User: How can a small helical binder cover a surface that mixes oily side chains, which favor burial, with charged ones, which need water or a partner? My target is a SKP1-like protein from Cryptomeria japonica.

Target: MEGKVILSSSDGQVFEVDMKVAMISQTLSNMLKDTEDTGSETAPIKLANVSSRIFNLIIEYGKYHVEAQKSDTSEPTADLKKRVRELVADDKDTLFQLMIAANFLHIQSLLDLSYQIVAEDIAACKDQQMIRQKYNIENDYSPEEEEEVLKLHNIFE

Starting minibinder: MKSIEKRLSQGHEFFEAFDVRYFPNFEAFMKVVYKIFEAHGITPEDIEENEEFKKLFEIQSKRHEKRFDKLEKEIEKQ

Folding the sequences together gives this model.
């Protein structure tokens, strides 16, 4: 698995990506098998749903992932999770955009880490109000749904 | 150590707060929900064994599934 893949982001930036890094994506792996086209600067493989900002983060993740596969460490997943947290720099919007892009590209390892990071951040919040403030989440329950949820919630208290 | 009922309630509070627009699909949303419960020491078996929490969980999951269906349909119209 040698060579380069030439890709473009949704905002038109062109990327030259090592084949080993690109292959962490099942979507790219399937496209490359089906077309045998690795792209060129004048005809890059287009990624309609991934911005250049997020794709840069995915490429950096991919480099860490490939390096971790070569490593003889006992905790490669924990190291990768730390790297992903560093890449998103405590920006929740970047974290969710990265998760959406990882889903589009079928990068399962990044998806699983994203799920863990989101879950850990949410679990560290002490209550629902803190979550809503941190993430600006709307409550769209109907009055009937909210009343039923509150009745069930109070049983646990 | 918090009682199992208190931990289930706290985990469920976080489940209720999620906006579906942050997630690519319902499957991804539910995976995060289960990891939140896991972070609180809640297993899938714990959820199934508490009938009131199971009912609340079913209400929340059905509601969120409908939200994802609605969002998917709106994307298809574009």
């Amino acid at each position: 698995m040698e060579g380069k893949v030439i890709l473009s982001s949704s905002d038109g930036q062109v990327f030259e990506v090592d084949m080993k890094v690109a292959m962490i994506s099942q979507t790219l792996s399937n496209m490359l098998k089906d077309t045998e086209d690795t792209g060129s600067e004048t005809a890059p493989i287009k990624l309609a749903n991934v911005s250049s900002r997020i794709f840069n983060l995915i490429i950096e993740y991919g480099k860490y992932h490939v390096e971790a596969q070569k490593s003889d460490t006992s905790e490669p997943t924990a190291d990768l999770k730390k790297r992903v947290r560093e890449l998103v720099a405590d920006d929740k919007d970047t974290l969710f955009q990265l998760m959406i892009a990882a889903n589009f590209l079928h990068i399962q390892s990044l998806l699983d880490l994203s799920y863990q990071i989101v879950a850990e951040d949410i679990a560290a919040c002490k209550d629902q109000q803190m979550i809503r403030q941190k993430y600006n989440i709307e409550n769209d329950y109907s009055p009937e749904e909210e009343e039923e949820v509150l009745k069930l919630h109070n049983i646990f208290e | 150590m918090k009682s199992i009922e208190k931990r289930l309630s706290q985990g469920h509070e976080f489940f209720e707060a999620f906006d579906v627009r942050y997630f690519p699909n319902f499957e991804a949303f539910m995976k995060v929900v289960y990891k939140i419960f896991e972070a609180h020491g809640i297993t899938p078996e714990d959820i199934e064994e508490n009938e009131e929490f199971k009912k609340l969980f079913e209400i929340q999951s059905k509601r969120h599934e409908k939200r994802f269906d609605k969002l998917e349909k709106e994307i298809e119209k574009q």

Expert: Each binder side chain has to suit its local surroundings. The structures here are computed, and the verdicts come from predicted interface scores, not measured affinities. Positions up to 78 in this discussion belong to the binder, and higher numbers to the target.

User: Binder F14, in helix 1, rests against target I122 and I131. What does F to E at position 14 do?

Expert: The variant is far inferior by the score, with no reliable placement on the target. Burying a carboxylate against two isoleucines is probably costly. The start remains the working design, which changes only when a variant beats it.

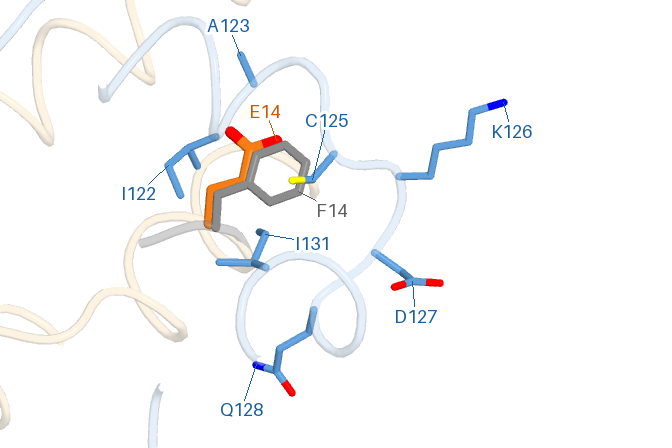
F to E at position 14 near target I122 and I131, with the old side chain gray, the new one orange and target residues blue. Each close-up shows one of several predicted models, with close polar atoms joined by dashes; the text counts only contacts that most of the models share.

User: What about S to G at position 9 with E to Y at position 13? S9 grazes target H153 and F156, while E13 grazes D127, Q128 and H153.

Expert: The score is about level. Y13 lies against D127 and Q128, and G9 brushes F156. Binder L8 and I59 gain contacts, but Y22 loses its hydrogen bond to the target backbone, so the changes may cancel.

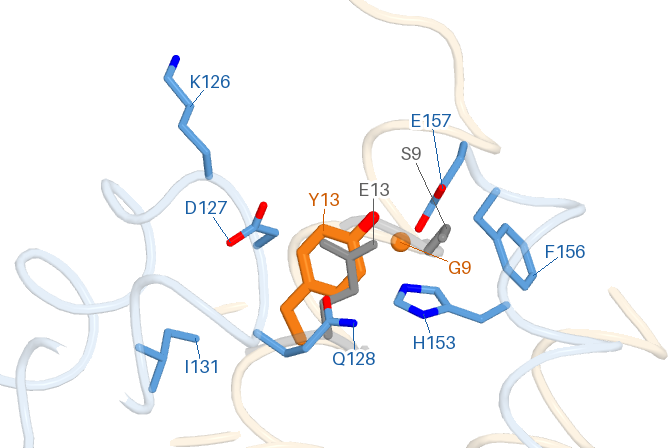
S to G at position 9 and E to Y at position 13, with target D127, Q128 and F156.

User: And N to L at position 25 with V to H at position 32? N25 skims target N103; V32, in helix 2, sits against Y115, V118 and A119.

Expert: This is expected to be a much weaker binder, and its position is uncertain. A larger, polar histidine may fit that hydrophobic patch poorly, though neither substitution is isolated.

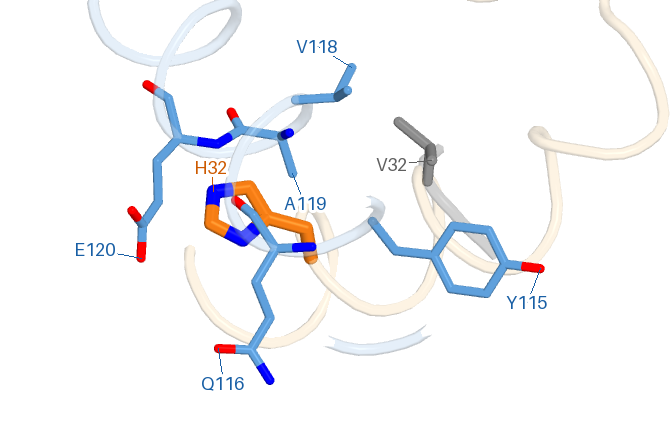
V to H at position 32, overlaid on the earlier design's pose beside target Y115, V118 and A119.

User: Suppose only that loop residue near target N103 changes: N to S at position 25.

Expert: That is computed to be neutral. S25 makes no lasting contact, and binder P24 picks up target M99. The asparagine apparently contributes little here.

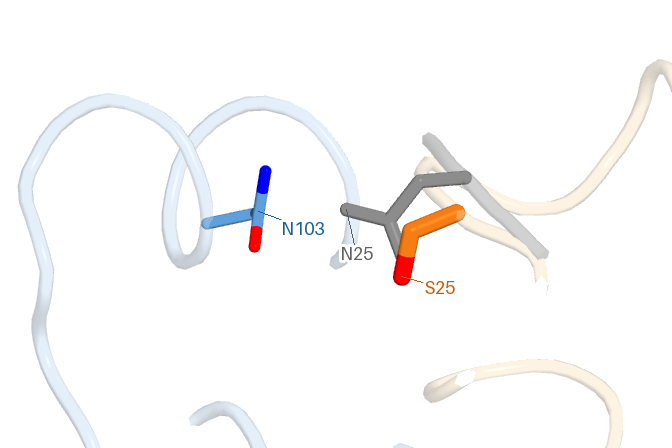
N to S at position 25, beside target N103.

User: A39, in helix 2, just reaches target A123. How does A to W at position 39 fare?

Expert: It is computed to be unfavorable, and no dependable arrangement emerges. The rigid, bulky indole may lack room.

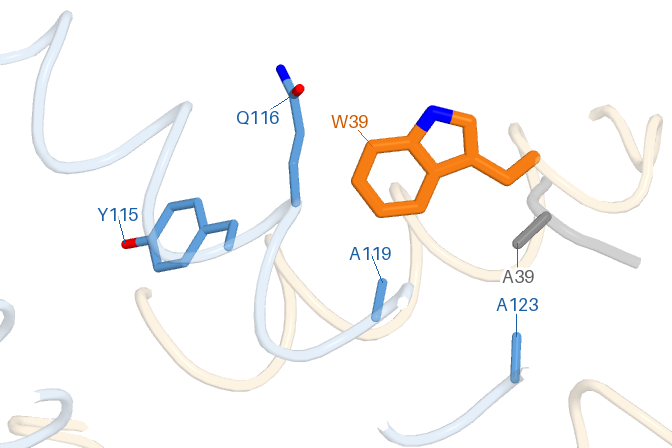
A to W at position 39, near target A119 and A123.

User: Consider E to Y at position 16 with N to Q at position 25. E16, in helix 1, hydrogen-bonds to target Q128 and touches Y141 and V149; N25 brushes N103.

Expert: By the score, the pair is far inferior, with no trustworthy pose. Since position 25 tolerates serine, disrupting the E16 contacts is the likelier cause, although glutamine could contribute.

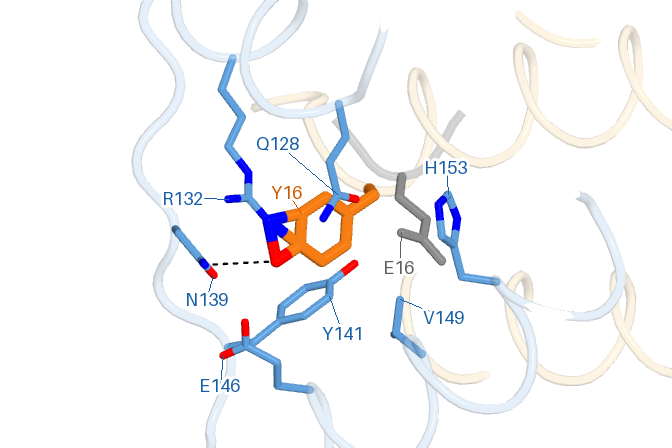
E to Y at position 16, with target Q128, Y141 and V149.

User: In helix 3, L56 meets target V149 and L152, and Q60 hydrogen-bonds to Y141. What follows from L to A at position 56 and Q to N at position 60?

Expert: Predicted binding is essentially unchanged. A56 contacts F156, and N60 skims L152. Binder E16 gains a backbone hydrogen bond to Y141 and P24 reaches M99, perhaps offsetting the losses.

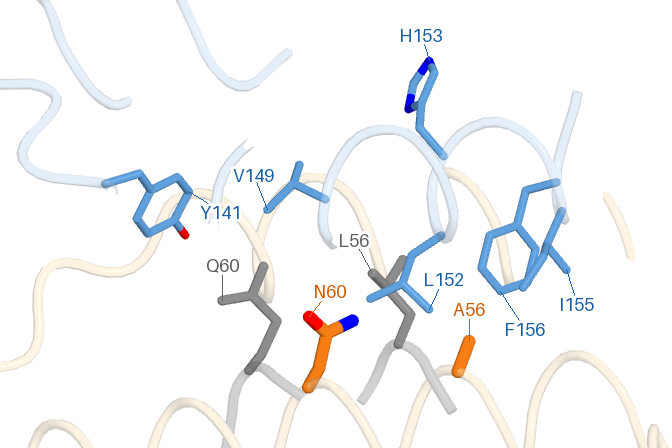
L to A at position 56 and Q to N at position 60, near target Y141, L152 and F156.

User: What about F to D at position 14 with Y to D at position 22? F14 covers target I122 and I131; loop residue Y22 touches F96 and hydrogen-bonds to the Y135 backbone.

Expert: A weaker binder is expected, and its contacts cannot be assigned. Both substitutions put negative charge where a ring meets hydrophobic surface, so either could be responsible.

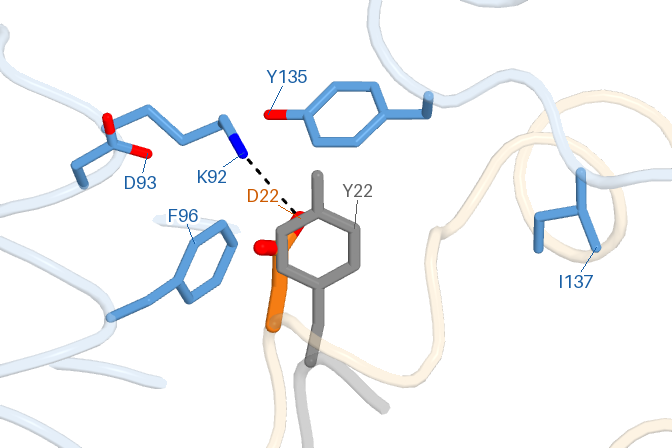
Y to D at position 22, near target F96 and Y135.

User: Take F to Y at position 23 with R to L at position 63. Loop residue F23 contacts target F96 and M99. R63, in helix 3, hydrogen-bonds to Y141 and forms a salt bridge with E145.

Expert: The combination is computed to be strongly unfavorable, leaving the pose unresolved. Leucine cannot keep the salt bridge, and the tyrosine hydroxyl may be awkward to bury; their shares are unknown.

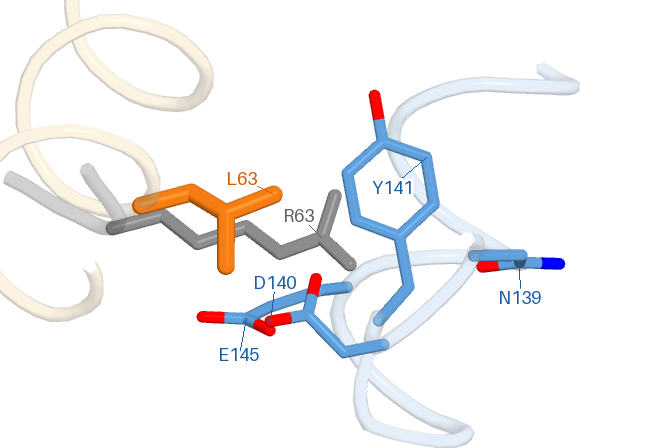
R to L at position 63, with target Y141 and E145.

User: K35, in helix 2, lies along target Y115 and Q116. What happens with K to V at position 35?

Expert: The variant is inferior by the score and lacks a reliable placement. Short, branched valine may not reach as far, and it generally suits helices less well.

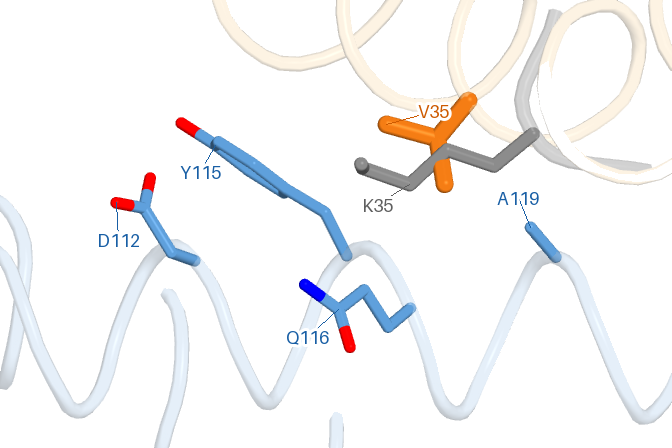
K to V at position 35, beside target Y115 and Q116.

User: And E to D at position 5 with K to N at position 55? E5 touches target F156, while K55 has no regular partner.

Expert: The score hardly moves. D5 only grazes F156 and N55 stays unengaged, suggesting that the E5 contact matters little.

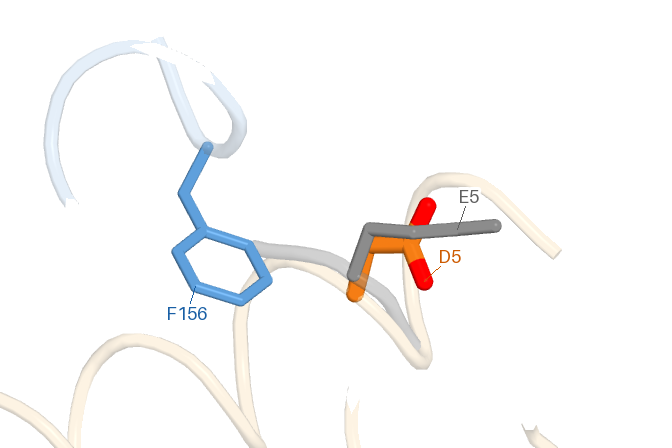
E to D at position 5, near target F156.

User: How about F to N at position 14 with A to M at position 39? The originals meet target I122 and I131, and lightly A123, respectively.

Expert: Binding is expected to be similar, so the start is still the working design. N14 keeps I122, M39 spreads over A119, E120 and A123, and binder L8, E16 and I59 gain contacts. Neutral asparagine may be easier to accommodate than an acid, or flexible methionine may compensate for the missing ring.

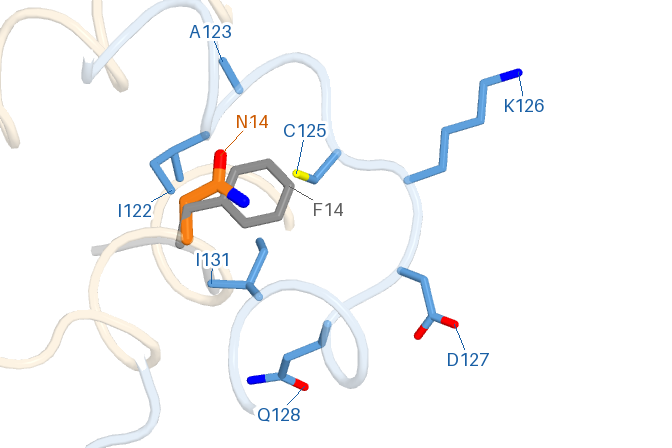
F to N at position 14, with target I122 and I131.

User: Loop residue D19 touches target I137, and R67, in helix 3, pairs with D140. What of D to Y at position 19 and R to P at position 67?

Expert: This variant is far inferior by the score, with no credible pose. Proline removes the charge and probably disturbs the helix, though the tyrosine may also interfere.

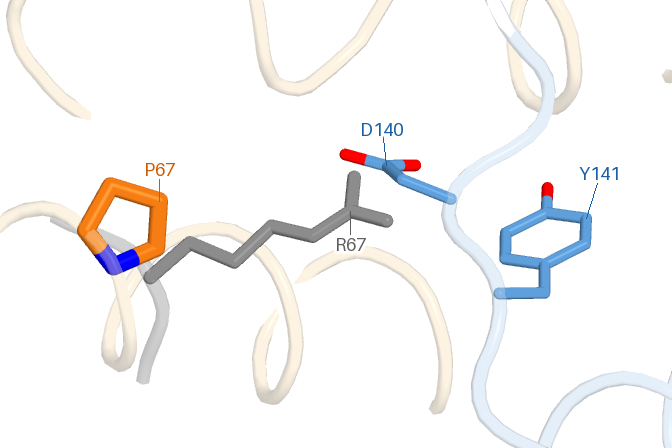
R to P at position 67, near target D140 and Y141.

User: What about H to L at position 12 with F to M at position 23? H12 has no consistent target contact; F23 rests on F96 and M99.

Expert: The pair is computed to be favorable, and both substitutions enter the working design. M23 keeps those partners, while L12 remains unengaged. Binder E16 gains a backbone hydrogen bond to Y141, E52 meets L152, and F53 leaves F156. Methionine may fit more adaptably, or leucine may steady helix 1.

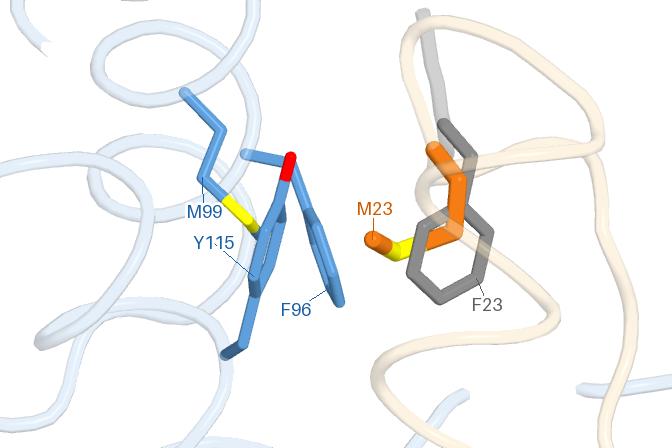
F to M at position 23, with target F96, M99 and Y115.

User: Consider S to K at position 9 with Y to L at position 22. S9 now lacks a steady partner; Y22 touches target F96 and Y135 and hydrogen-bonds to the latter's backbone.

Expert: This is expected to be a stronger binder and becomes the working design. K9 forms a salt bridge with target E157 and L22 nestles against Y135 and I137, although M23 loses F96. The charge pair, the aliphatic fit or both may outweigh the lost hydrogen bond.

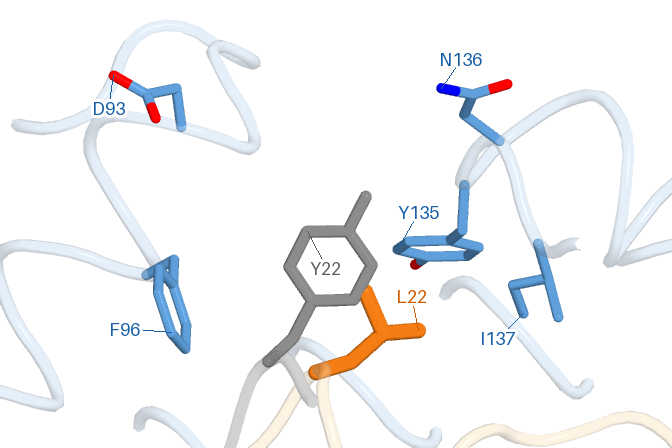
Y to L at position 22, near target F96, Y135 and I137.

User: And E to A at position 16 with R to E at position 63? E16 now hydrogen-bonds to target Q128, H153 and Y141 and touches V149. R63 pairs with D140 and E145 and leans on Y141.

Expert: The change is computed to be highly unfavorable, and the placement becomes unreliable. Alanine has no side-chain hydrogen bonds, and E63 would face two acids, so both plausibly hurt.

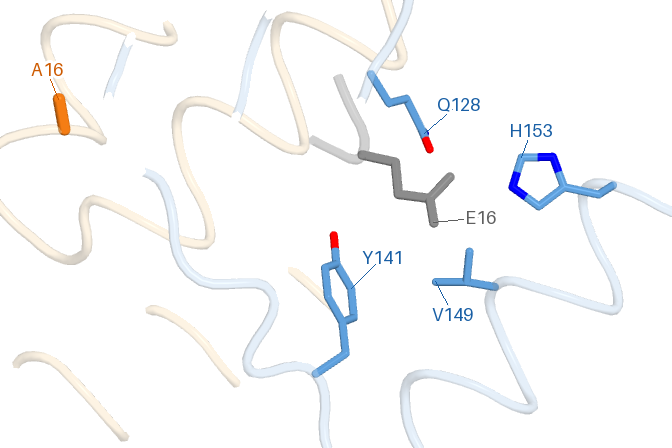
E to A at position 16, overlaid on the earlier design's pose near target Q128, Y141 and H153.

User: In helix 3, K55 now touches target L152, while H64 has no stable partner. How do K to F at position 55 and H to Q at position 64 fare?

Expert: Together they are superior by the score, and both are kept. F55 lies across E145, E148, V149 and L152; Q64 stays unengaged. Binder K9 and E52 gain H153, while E16 and L56 shed some contacts. Broader burial by the ring is the likely reason, though it is not isolated.

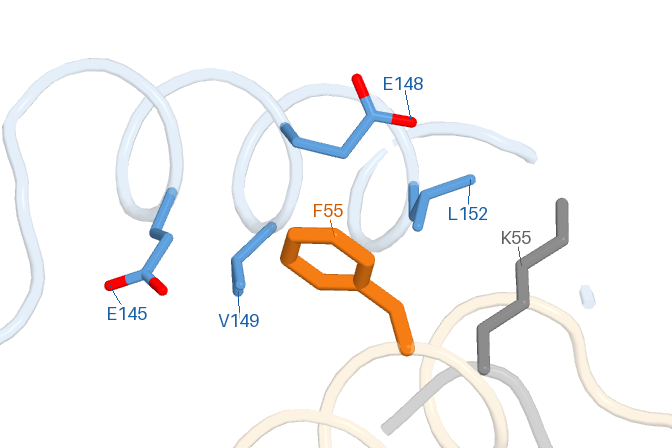
K to F at position 55, with target E145, E148, V149 and L152.

User: F14 now contacts target I122, A123, D127 and I131. What does F to Y at position 14 do?

Expert: It is expected to give a stronger binder and joins the working design. Y14 retains those contacts and hydrogen-bonds to the backbone of target C125 and K126. The ring apparently preserves the packing while its hydroxyl finds polar partners in the loop.

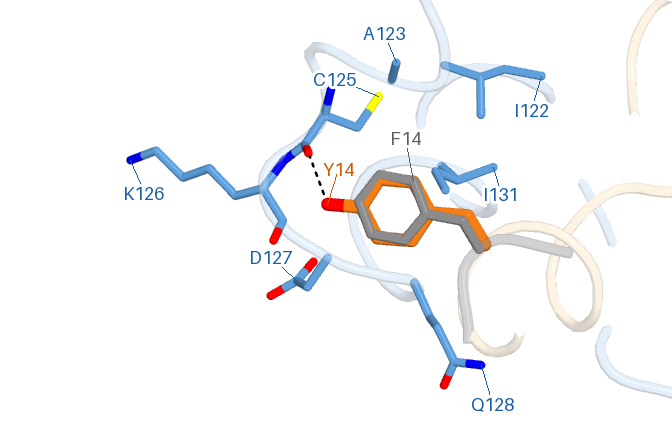
F to Y at position 14, with target I122, C125, K126 and I131.

User: What about K to L at position 35 with I to K at position 59? K35 meets target Y115 and Q116; I59, in helix 3, meets Y141 and E145.

Expert: The score is comparable, so neither is kept. L35 holds its partners and adds A119. K59 adds salt bridges to D140 and E145 and a hydrogen bond to the D140 backbone, but binder E16 loses its backbone bond to Y141. That loss and the cost of dehydrating charges may cancel the gains.

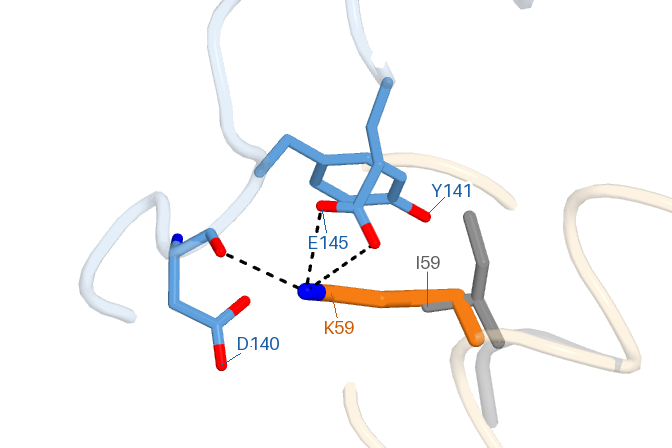
I to K at position 59, near target D140, Y141 and E145.

User: Which design is best overall?

Expert: The one carrying K9, L12, Y14, L22, M23, F55 and Q64, which is far superior to the start by the score and has a confidently predicted interface.

Its sequence: MKSIEKRLKQGLEYFEAFDVRLMPNFEAFMKVVYKIFEAHGITPEDIEENEEFKFLFEIQSKRQEKRFDKLEKEIEKQ

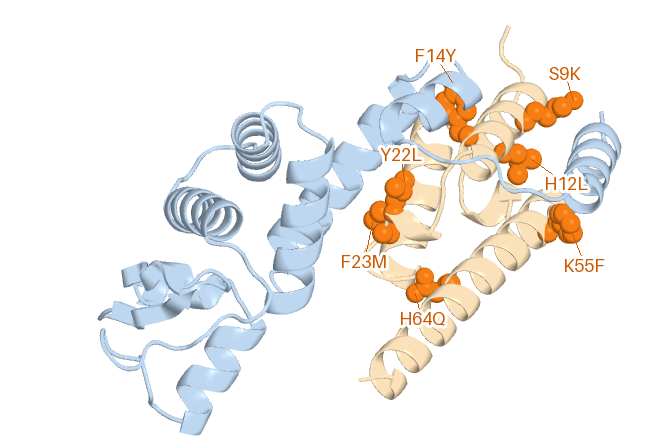
The final complex, with the target pale blue, the binder pale orange and side chains that differ from the start as orange spheres.

User: What does this target want from a binder?

Expert: The predictions favor hydrophobic coverage with well-placed polar groups. The clearest case is tyrosine at binder position 14, covering target I122 and I131 while bonding to nearby backbone. Leucine at 22 and methionine at 23 suit the surface around target F96, M99 and Y135, phenylalanine at 55 covers V149 and L152, and lysine at 9 lies against H153, although each of these arrives in a paired substitution.

They also favor keeping compact, nonpolar V32 and a long side chain at 35 against target Y115, glutamate at 16 for Q128, and arginine at 63 beside the acidic D140 and E145. The support for 16, 32 and 63 likewise comes from pairs.

The predictions argue against an acid at 14, valine at 35 and tryptophan at 39, and less directly against acids at 22 or 63, histidine at 32 and proline at 67. Extra contacts alone do not ensure stronger predicted binding.